Replacements in an antibody Fv against a ribonuclease 3 domain

The target was the DRBM domain of ribonuclease 3 from Campylobacter fetus subsp. fetus.

Target sequence: DYKTTLQEITQARFGVTPRYELVSSSGPDHKKSFEMAVFLNDKELARAIGNSKKEAEQSAAWKVLQGMNI

Starting Fv, with heavy chain (HC) and light chain (LC) each numbered sequentially: VH: QVQLQQSGPRLVRPSQTLSLTCAISGDSNSNAVSFWSWIRQSPSRGLEWLGRTYYSSKQKNDYAVSVKSRITVNPDTSRNQFTLQLNSVTPEDTALYYCARQEYDLFAPGGALSDYWGQGTLVTVSS VL: QSALTQPASVSGSPGQSITISCTGTSSDLGGDGLVNWYQQHPDKAPKVLLYENSKRPSGVSSRFSGSKSGNTASLTISGLQAEDQADYHCSSLTRSKTYVFGGGTKLTVL

Predicted starting complex, target first:
């Protein structure tokens, strides 16, 4: 679980928790896409698109972890 | 600044356990998240990531599938070191072994990555 | 696990530009996937050259640039110099949190 991993790292290292915000949604109701962004202390770290808000959040968290070369 | 110094035997017999130590010195970036990894390199397989250790809410390890059944990476925070143990070695484990530390500053614009590698230890597995 | 595919060797003359490709699967490189590049001179440890597809660490020349399209990442070296002769490795973190390297590319400067 990428969101959990990212949260554990940021809490342990900095005492803060990532926030996720909806940036946009698009597409027909039966096939909606969601863009979510992840923030730490008001700084946007990454954003990603998914078929659900949860999927987009997980992908955004994964992108941050990938940048850290975990 | 940050320096990694490797130690351990250069010859290991088949079926034994390969053990290497990586000692870390120098100041780290207080704004960075750090990960400690072992990587090996051989002519036949190139660079091969073996595993890493890091702290999240407790000590965590991730290992490459190819070695997961035989590998342990252990931190020793009191000595500022981390170790590699690879059990049941065969001649196919002959390689140049590196330890590495990566620091990632989440607060820098776009993130900032620094990497530090040990000097490498050529380990031969042979009778 | 998926391999990252690189050409085994590339060559160029001083002053030219060359490009090294790194191709993987959609699970390893597709979509939002990020690639790191490492430079390795003979008898030395690798060092990160580019990260997150195109970002340069402090001290890395702007002659090194990177891009990614679909499942293929590219490292471009412009104004090729003799000291660029080295091995170049791409890498990526998989979605299963394992790390993988490409097979490596030997660059020869003629």
């Amino acid at each position: 679980d990428y969101k959990t991993t990212l949260q554990e790292i940021t809490q342990a290292r900095f005492g803060v928790t990532p926030r996720y915000e909806l940036v946009s949604s698009s597409g027909p109701d039966h096939k909606k896409s969601f863009e979510m962004a992840v923030f730490l202390n008001d700084k946007e770290l990454a954003r990603a698109i998914g078929n659900s808000k949860k999927e987009a959040e997980q992908s955004a968290a994964w992108k941050v972890l990938q940048g850290m070369n975990i | 600044q940050v320096q990694l110094q490797q130690s351990g035997p250069r010859l290991v017999r088949p079926s034994q356990t390969l053990s290497l130590t990586c000692a870390i010195s120098g100041d780290s970036n207080s704004n960075a998240v750090s990960f400690w990894s072992w990587i090996r390199q051989s002519p036949s397989r190139g660079l091969e990531w073996l595993g890493r250790t890091y702290y999240s809410s407790k000590q965590k390890n991730d290992y490459a599938v190819s070695v997961k059944s035989r590998i342990t990476v252990n931190p020793d925070t009191s000595r500022n070191q981390f170790t590699l143990q690879l059990n049941s070695v065969t001649p196919e484990d002959t390689a140049l072994y590196y330890c590495a530390r990566q620091e990632y500053d989440l607060f820098a614009p776009g993130g900032a990555l620094s990497d530090y590698w040990g000097q490498g230890t050529l380990v031969t597995v042979s009778s | 696990q998926s391999a990252l595919t690189q050409p085994a060797s590339v060559s160029g003359s001083p002053g030219q530009s060359i490009t090294i490709s790194c191709t993987g699967t959609s699970s390893d490189l597709g979509g939002d996937g990020l690639v790191n590049w490492y430079q390795q001179h003979p008898d030395k440890a690798p060092k990160v050259l580019l990260y997150e597809n195109s970002k340069r660490p402090s001290g890395v020349s702007s002659r090194f640039s990177g891009s990614k399209s679909g499942n293929t990442a590219s490292l471009t070296i412009s104004g090729l110099q003799a000291e660029d002769q080295a091995d170049y490795h791409c890498s990526s973190l998989t979605r299963s949190k394992t790390y993988v390297f490409g097979g490596g590319t030997k660059l020869t400067v003629l």

All structures and binding outcomes here came from a prediction model, and none was measured.

The first mutant was HC S56Y, in CDR-H2. Predicted outcome: about the same affinity as the starting Fv. The serine had rested against target helix residues E8 and I9, whereas the tyrosine met only I9. HC L106 and LC L93 gained packing, while HC N29 and HC R52 lost hydrogen bonds and HC Y54 left target I9. These shifts may have cancelled out. The starting Fv remained the template.

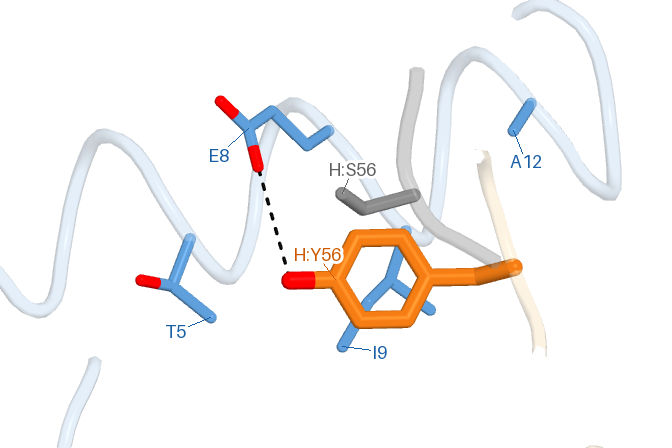
HC S56Y, with the old side chain gray, the new one orange, and target T5, E8, I9 and A12 blue. Here and below, any dashes link polar atoms that lie close in one sampled model; the discussion ignores those that don't recur across predictions.

Binding was next assessed for HC Y104H/LC S92G, in the CDR3 loops, and was computed to be about as strong as the template's. HC Y104 had packed against target G67 and M68, which the smaller histidine only grazed. The glycine gave up the serine's hydrogen bond to target Q66, and neighbouring LC L93 lost its backbone bond to Q66 too. The contacts did not explain why this cost so little. Neither replacement was kept.

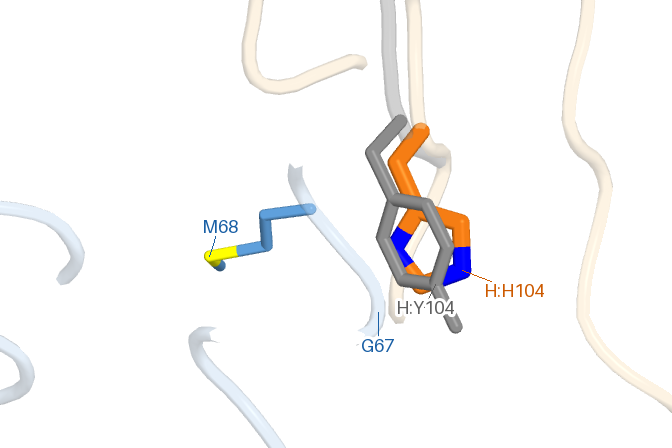
HC Y104H beside target G67 and M68.

Adding LC G33S, in CDR-L1, was predicted to tighten binding. The glycine had brushed target W62 and Q66, and the serine made no lasting contact. However, adjacent LC D32 gained packing against W62 and a backbone hydrogen bond to Q66, and HC F107 reached target K43. Some contacts of HC R52, Y54 and Y55 were lost. Serine is less flexible than glycine, so it may have acted indirectly by settling the loop. This mutant became the template.

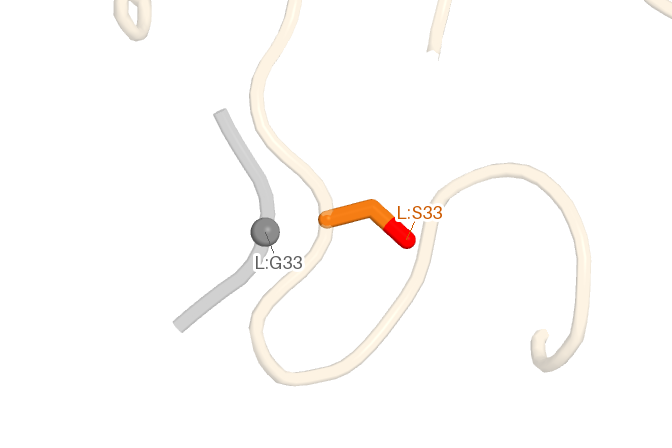
LC G33S, with the old binder laid onto the new pose and no target residue near enough to draw.

In the HC L106V mutant, the modelled interaction was weakened. This CDR-H3 leucine had lain against target M68, and with valine the Fv could not be placed reliably. Valine is also hydrophobic, but it is shorter and branches nearer the backbone, so it may have lacked the necessary reach. The template kept leucine.

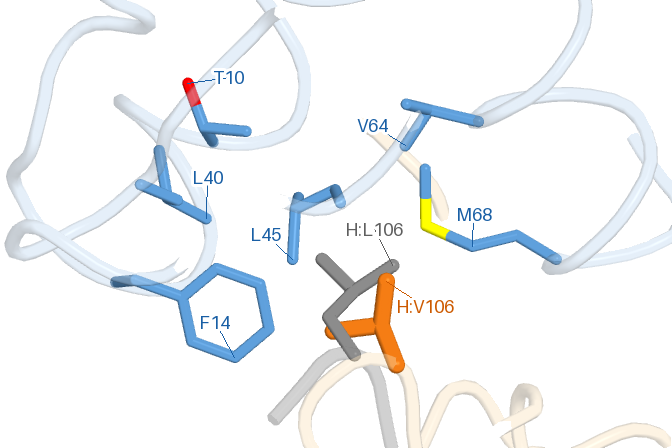
HC L106V among target T10, F14, L40, L45, V64 and M68.

With HC S30N/R52N, in CDR-H1 and CDR-H2, binding was expected to be poorer. HC S30 had made a backbone hydrogen bond to target R13, and HC R52 had bonded to the backbone of target N69. The mutant gave no dependable pose. Asparagine cannot span the distance that arginine does, but the loss could not be assigned to either replacement alone. Both were dropped.

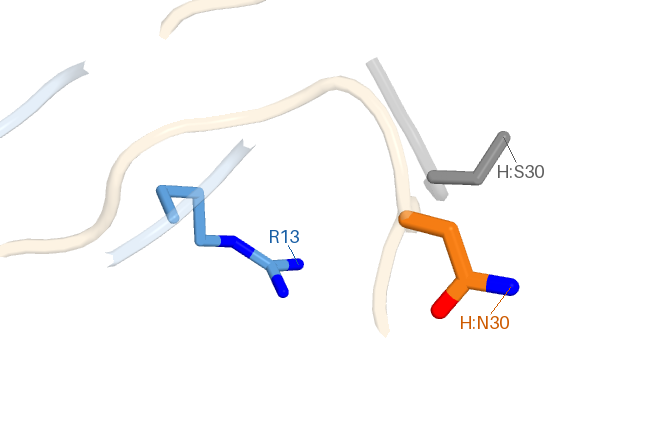
HC S30N beside target R13.

Next came LC L93Y, in CDR-L3. Predicted outcome: a gain of affinity. Leucine had packed against target N69, in the tail that follows the last helix. Tyrosine kept that packing and added a hydrogen bond to the N69 backbone. A ring bearing a hydroxyl probably suited this polar stretch better than a pure hydrocarbon did. LC L93Y joined LC G33S in the template.

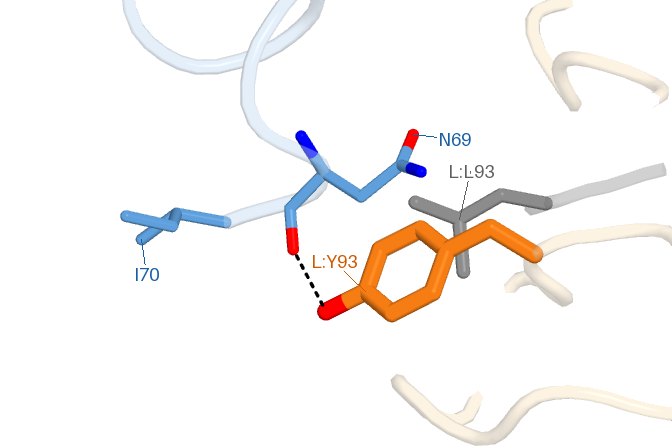
LC L93Y beside target N69 and I70.

When HC Y55L, in CDR-H2, was assessed, it was predicted to bind far less strongly than the template. The tyrosine had only skimmed target I9. The mutant adopted a different pose, with the leucine lightly touching target D42. So faint an original contact did not account for the large loss, although the ring may have supported the shape of its own loop. The template was unchanged.

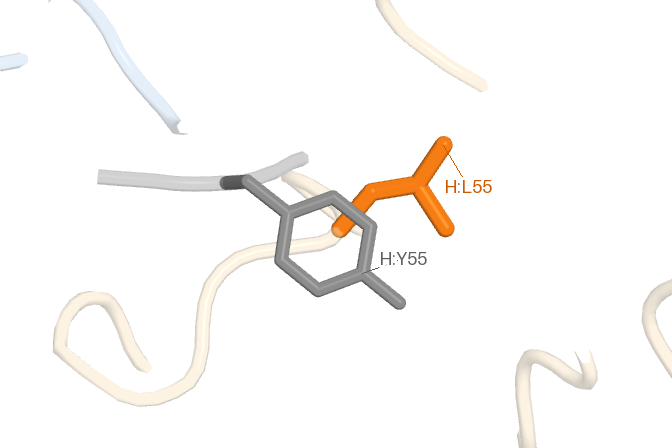
HC Y55L, with the old binder laid onto the new pose and no target residue in drawing range.

Adding HC F35Y, in CDR-H1, was expected to make binding much weaker. The phenylalanine had sat against the hydrophobic target residues M68 and I70, and no convincing pose emerged with tyrosine. The only addition was a hydroxyl, which suggested that the site lacked either room or a polar partner for it. Phenylalanine stayed.

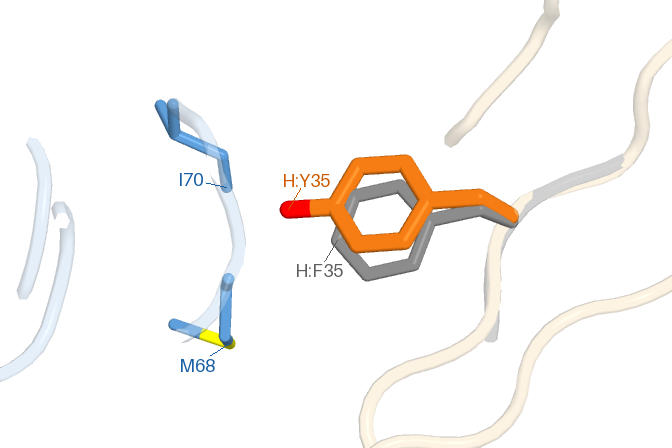
HC F35Y laid onto the earlier design's pose, with target M68 and I70.

In the HC Y104R mutant, the computed interaction was greatly weakened. Arginine kept the tyrosine's hydrogen bond to the backbone of target G67 and its contact with M68, but no longer packed against G67. The pose shifted, and HC N29 lost its backbone bond to target R13. Histidine had been tolerated here as part of a pair, so this CDR-H3 position seemed to suit a flat ring better than a long, charged chain. The replacement was discarded.

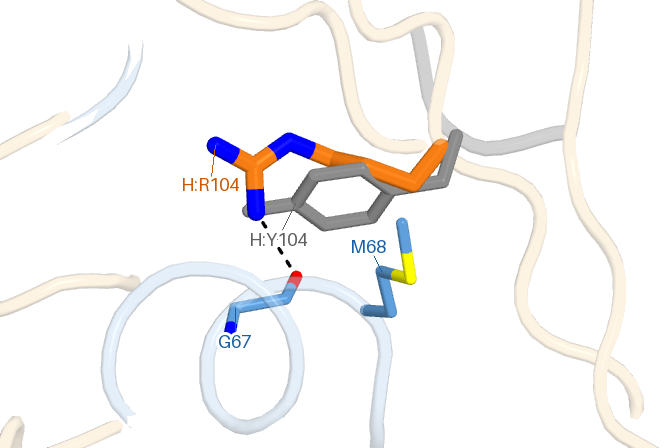
HC Y104R beside target G67 and M68.

With HC A32W/LC D32H, in the CDR1 loops, binding was predicted to be far poorer. HC A32 had made a backbone hydrogen bond to target R13, while LC D32 had touched target W62 and made a backbone bond to Q66. The model found no trustworthy arrangement for the mutant. Either the bulky tryptophan or the histidine could have disturbed a loop that bound through its backbone, but their effects were not separated. Neither was carried forward.

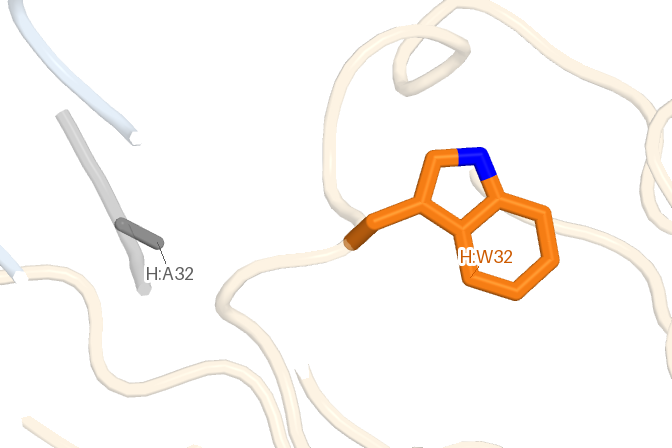
HC A32W laid onto the earlier design's pose, with no target residue near enough to draw.

The following mutant was HC N29I, in CDR-H1. Predicted outcome: a large loss of affinity. The asparagine had made a backbone hydrogen bond to target R13, and with isoleucine the pose became uncertain. Asparagine readily adopts turn geometries that the beta-branched isoleucine resists, so a distorted loop was a plausible cause. The template stood.

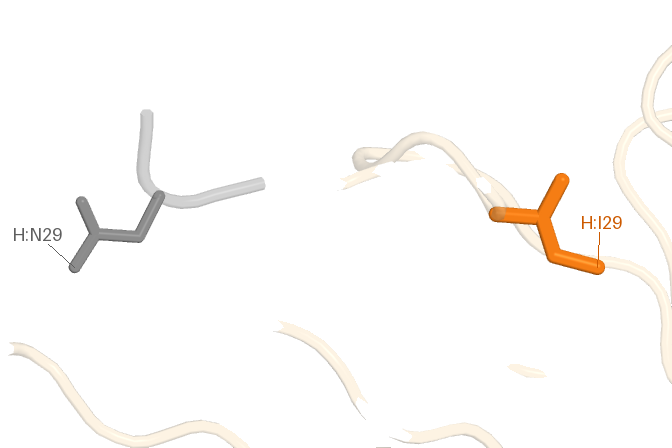
HC N29I laid onto the earlier design's pose, with no target residue in drawing range.

Assessed in turn, LC T98A was computed to bind about as strongly as the template. Neither threonine nor alanine at this CDR-L3 position kept up any contact with the target, which fitted the neutral result. Threonine was retained.

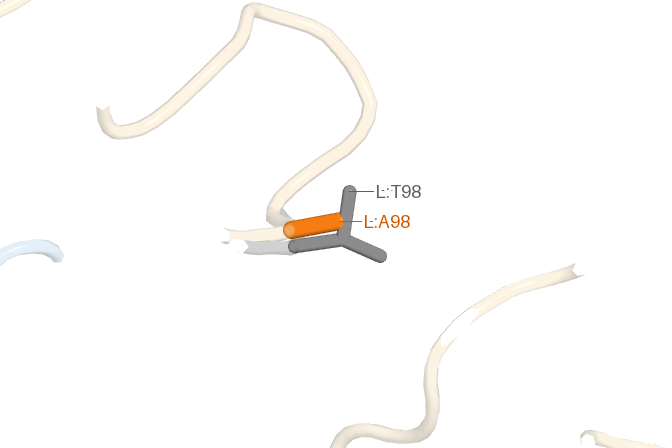
LC T98A, with no target residue close enough to show.

Adding HC Y54T, in CDR-H2, made little difference to predicted binding. The tyrosine had leaned on target I70, whereas the smaller threonine met target loop residue N41 in a different pose. Because the Fv had moved, the result did not show that the ring was dispensable in the original arrangement. The template was left as it was.

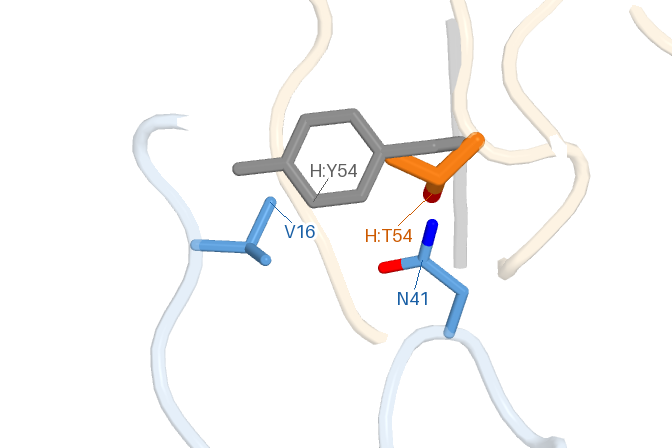
HC Y54T with target V16 and N41, the old binder laid onto the new pose.

In the HC N31F mutant, the modelled interaction was severely weakened. This CDR-H1 asparagine had made only glancing contact with target R13 and F14, and the mutant had no reliable pose. Direct contacts explained little, but a large hydrophobic ring may have upset the neighbours that bonded to R13. It was not kept.

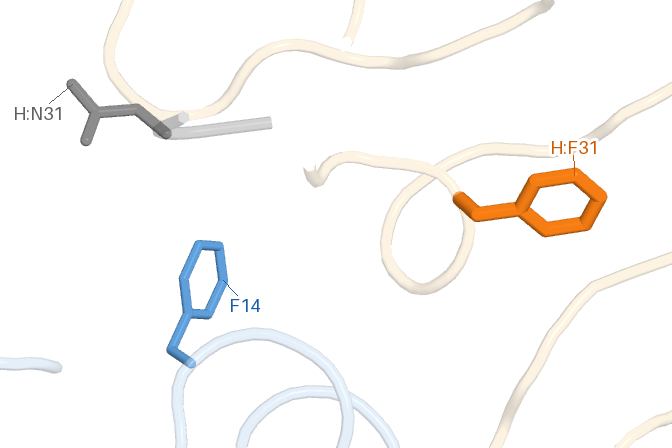
HC N31F laid onto the earlier design's pose, with target F14.

With HC Q102R/LC D32N, in CDR-H3 and CDR-L1, binding was expected to be better. The glutamine had made no persistent contact, but arginine lay along target M68, N69 and I70 and hydrogen-bonded to the N69 backbone. LC N32 kept the backbone bond to target Q66 and moved its packing from W62 to K63. Elsewhere, HC S37 gained a bond to the target I70 backbone, HC V33 reached target R13, and HC F35 traded I70 for N69, while HC N29 and HC R52 lost hydrogen bonds. Arginine's length and hydrogen-bond donors plausibly suited the carbonyls of the target's tail, but neither replacement was tried alone. The pair entered the template.

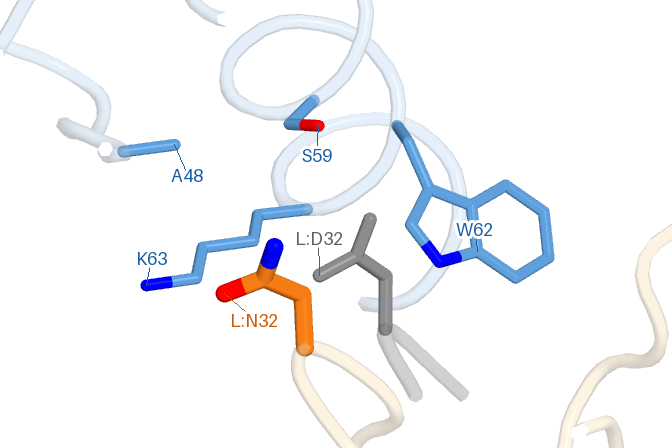
LC D32N with target A48, S59, W62 and K63, the old binder laid onto the new pose.

Then came HC S30D, in CDR-H1. Predicted outcome: essentially unchanged affinity. Aspartate kept the serine's backbone hydrogen bond to target R13, and HC N29 regained its own. No salt bridge to R13 appeared, which may be why the added negative charge brought no clear benefit. Serine was retained.

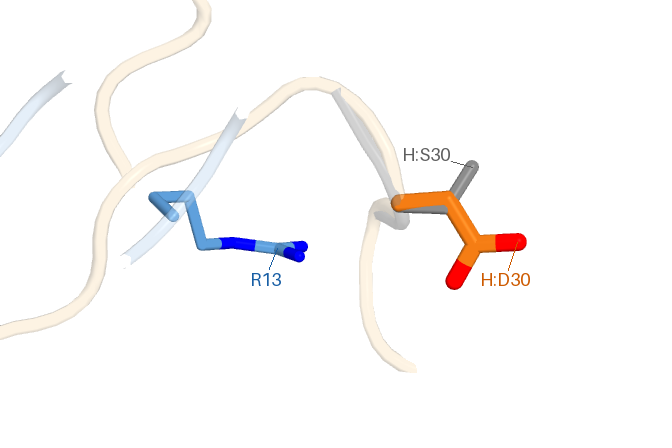
HC S30D beside target R13.

The best design overall carried HC Q102R and LC D32N/G33S/L93Y. It was predicted to bind far better than the starting Fv, with moderate confidence in its modelled interface.

Final sequence: VH: QVQLQQSGPRLVRPSQTLSLTCAISGDSNSNAVSFWSWIRQSPSRGLEWLGRTYYSSKQKNDYAVSVKSRITVNPDTSRNQFTLQLNSVTPEDTALYYCARREYDLFAPGGALSDYWGQGTLVTVSS VL: QSALTQPASVSGSPGQSITISCTGTSSDLGGNSLVNWYQQHPDKAPKVLLYENSKRPSGVSSRFSGSKSGNTASLTISGLQAEDQADYHCSSYTRSKTYVFGGGTKLTVL

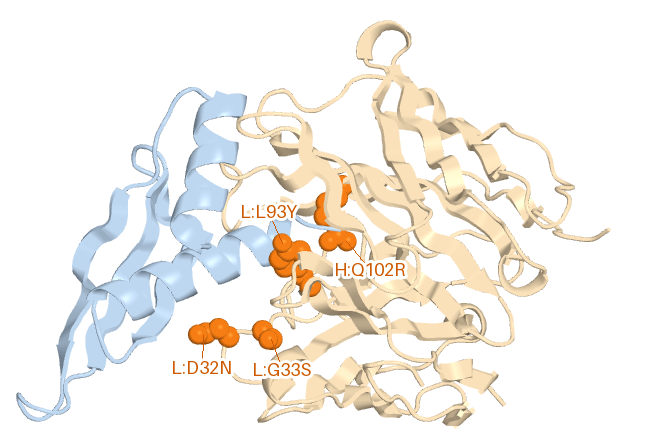
The whole final complex, with the target pale blue, the binder pale orange, and side chains that differ from the start as orange spheres.

The predictions favored a binder that enclosed the end of the target's last helix and its tail, from W62 to I70. Side chains able both to pack and to donate hydrogen bonds suited the tail: tyrosine at LC 93, arginine at HC 52, and arginine at HC 102, the last tested only alongside LC N32. The backbone of LC N32 and L34 held target Q66, with serine preferred to glycine between them. The hydrophobic surface formed by target I9, F14, L40, L45 and M68 was covered by HC V33, F35, L106 and F107, with a ring at HC 104 over target G67 and M68. On the first helix, target R13 was held by the CDR-H1 backbone and target E8 by a salt bridge from HC K60.

The predictions disfavored a hydroxyl on HC F35, a shorter side chain at HC 106, arginine at HC 104, leucine at HC 55, and hydrophobic replacements for HC N29 and N31. They favored leaving the hydrophobic contacts and the CDR-H1 loop intact while adding packing and hydrogen bonds around target Q66 and N69.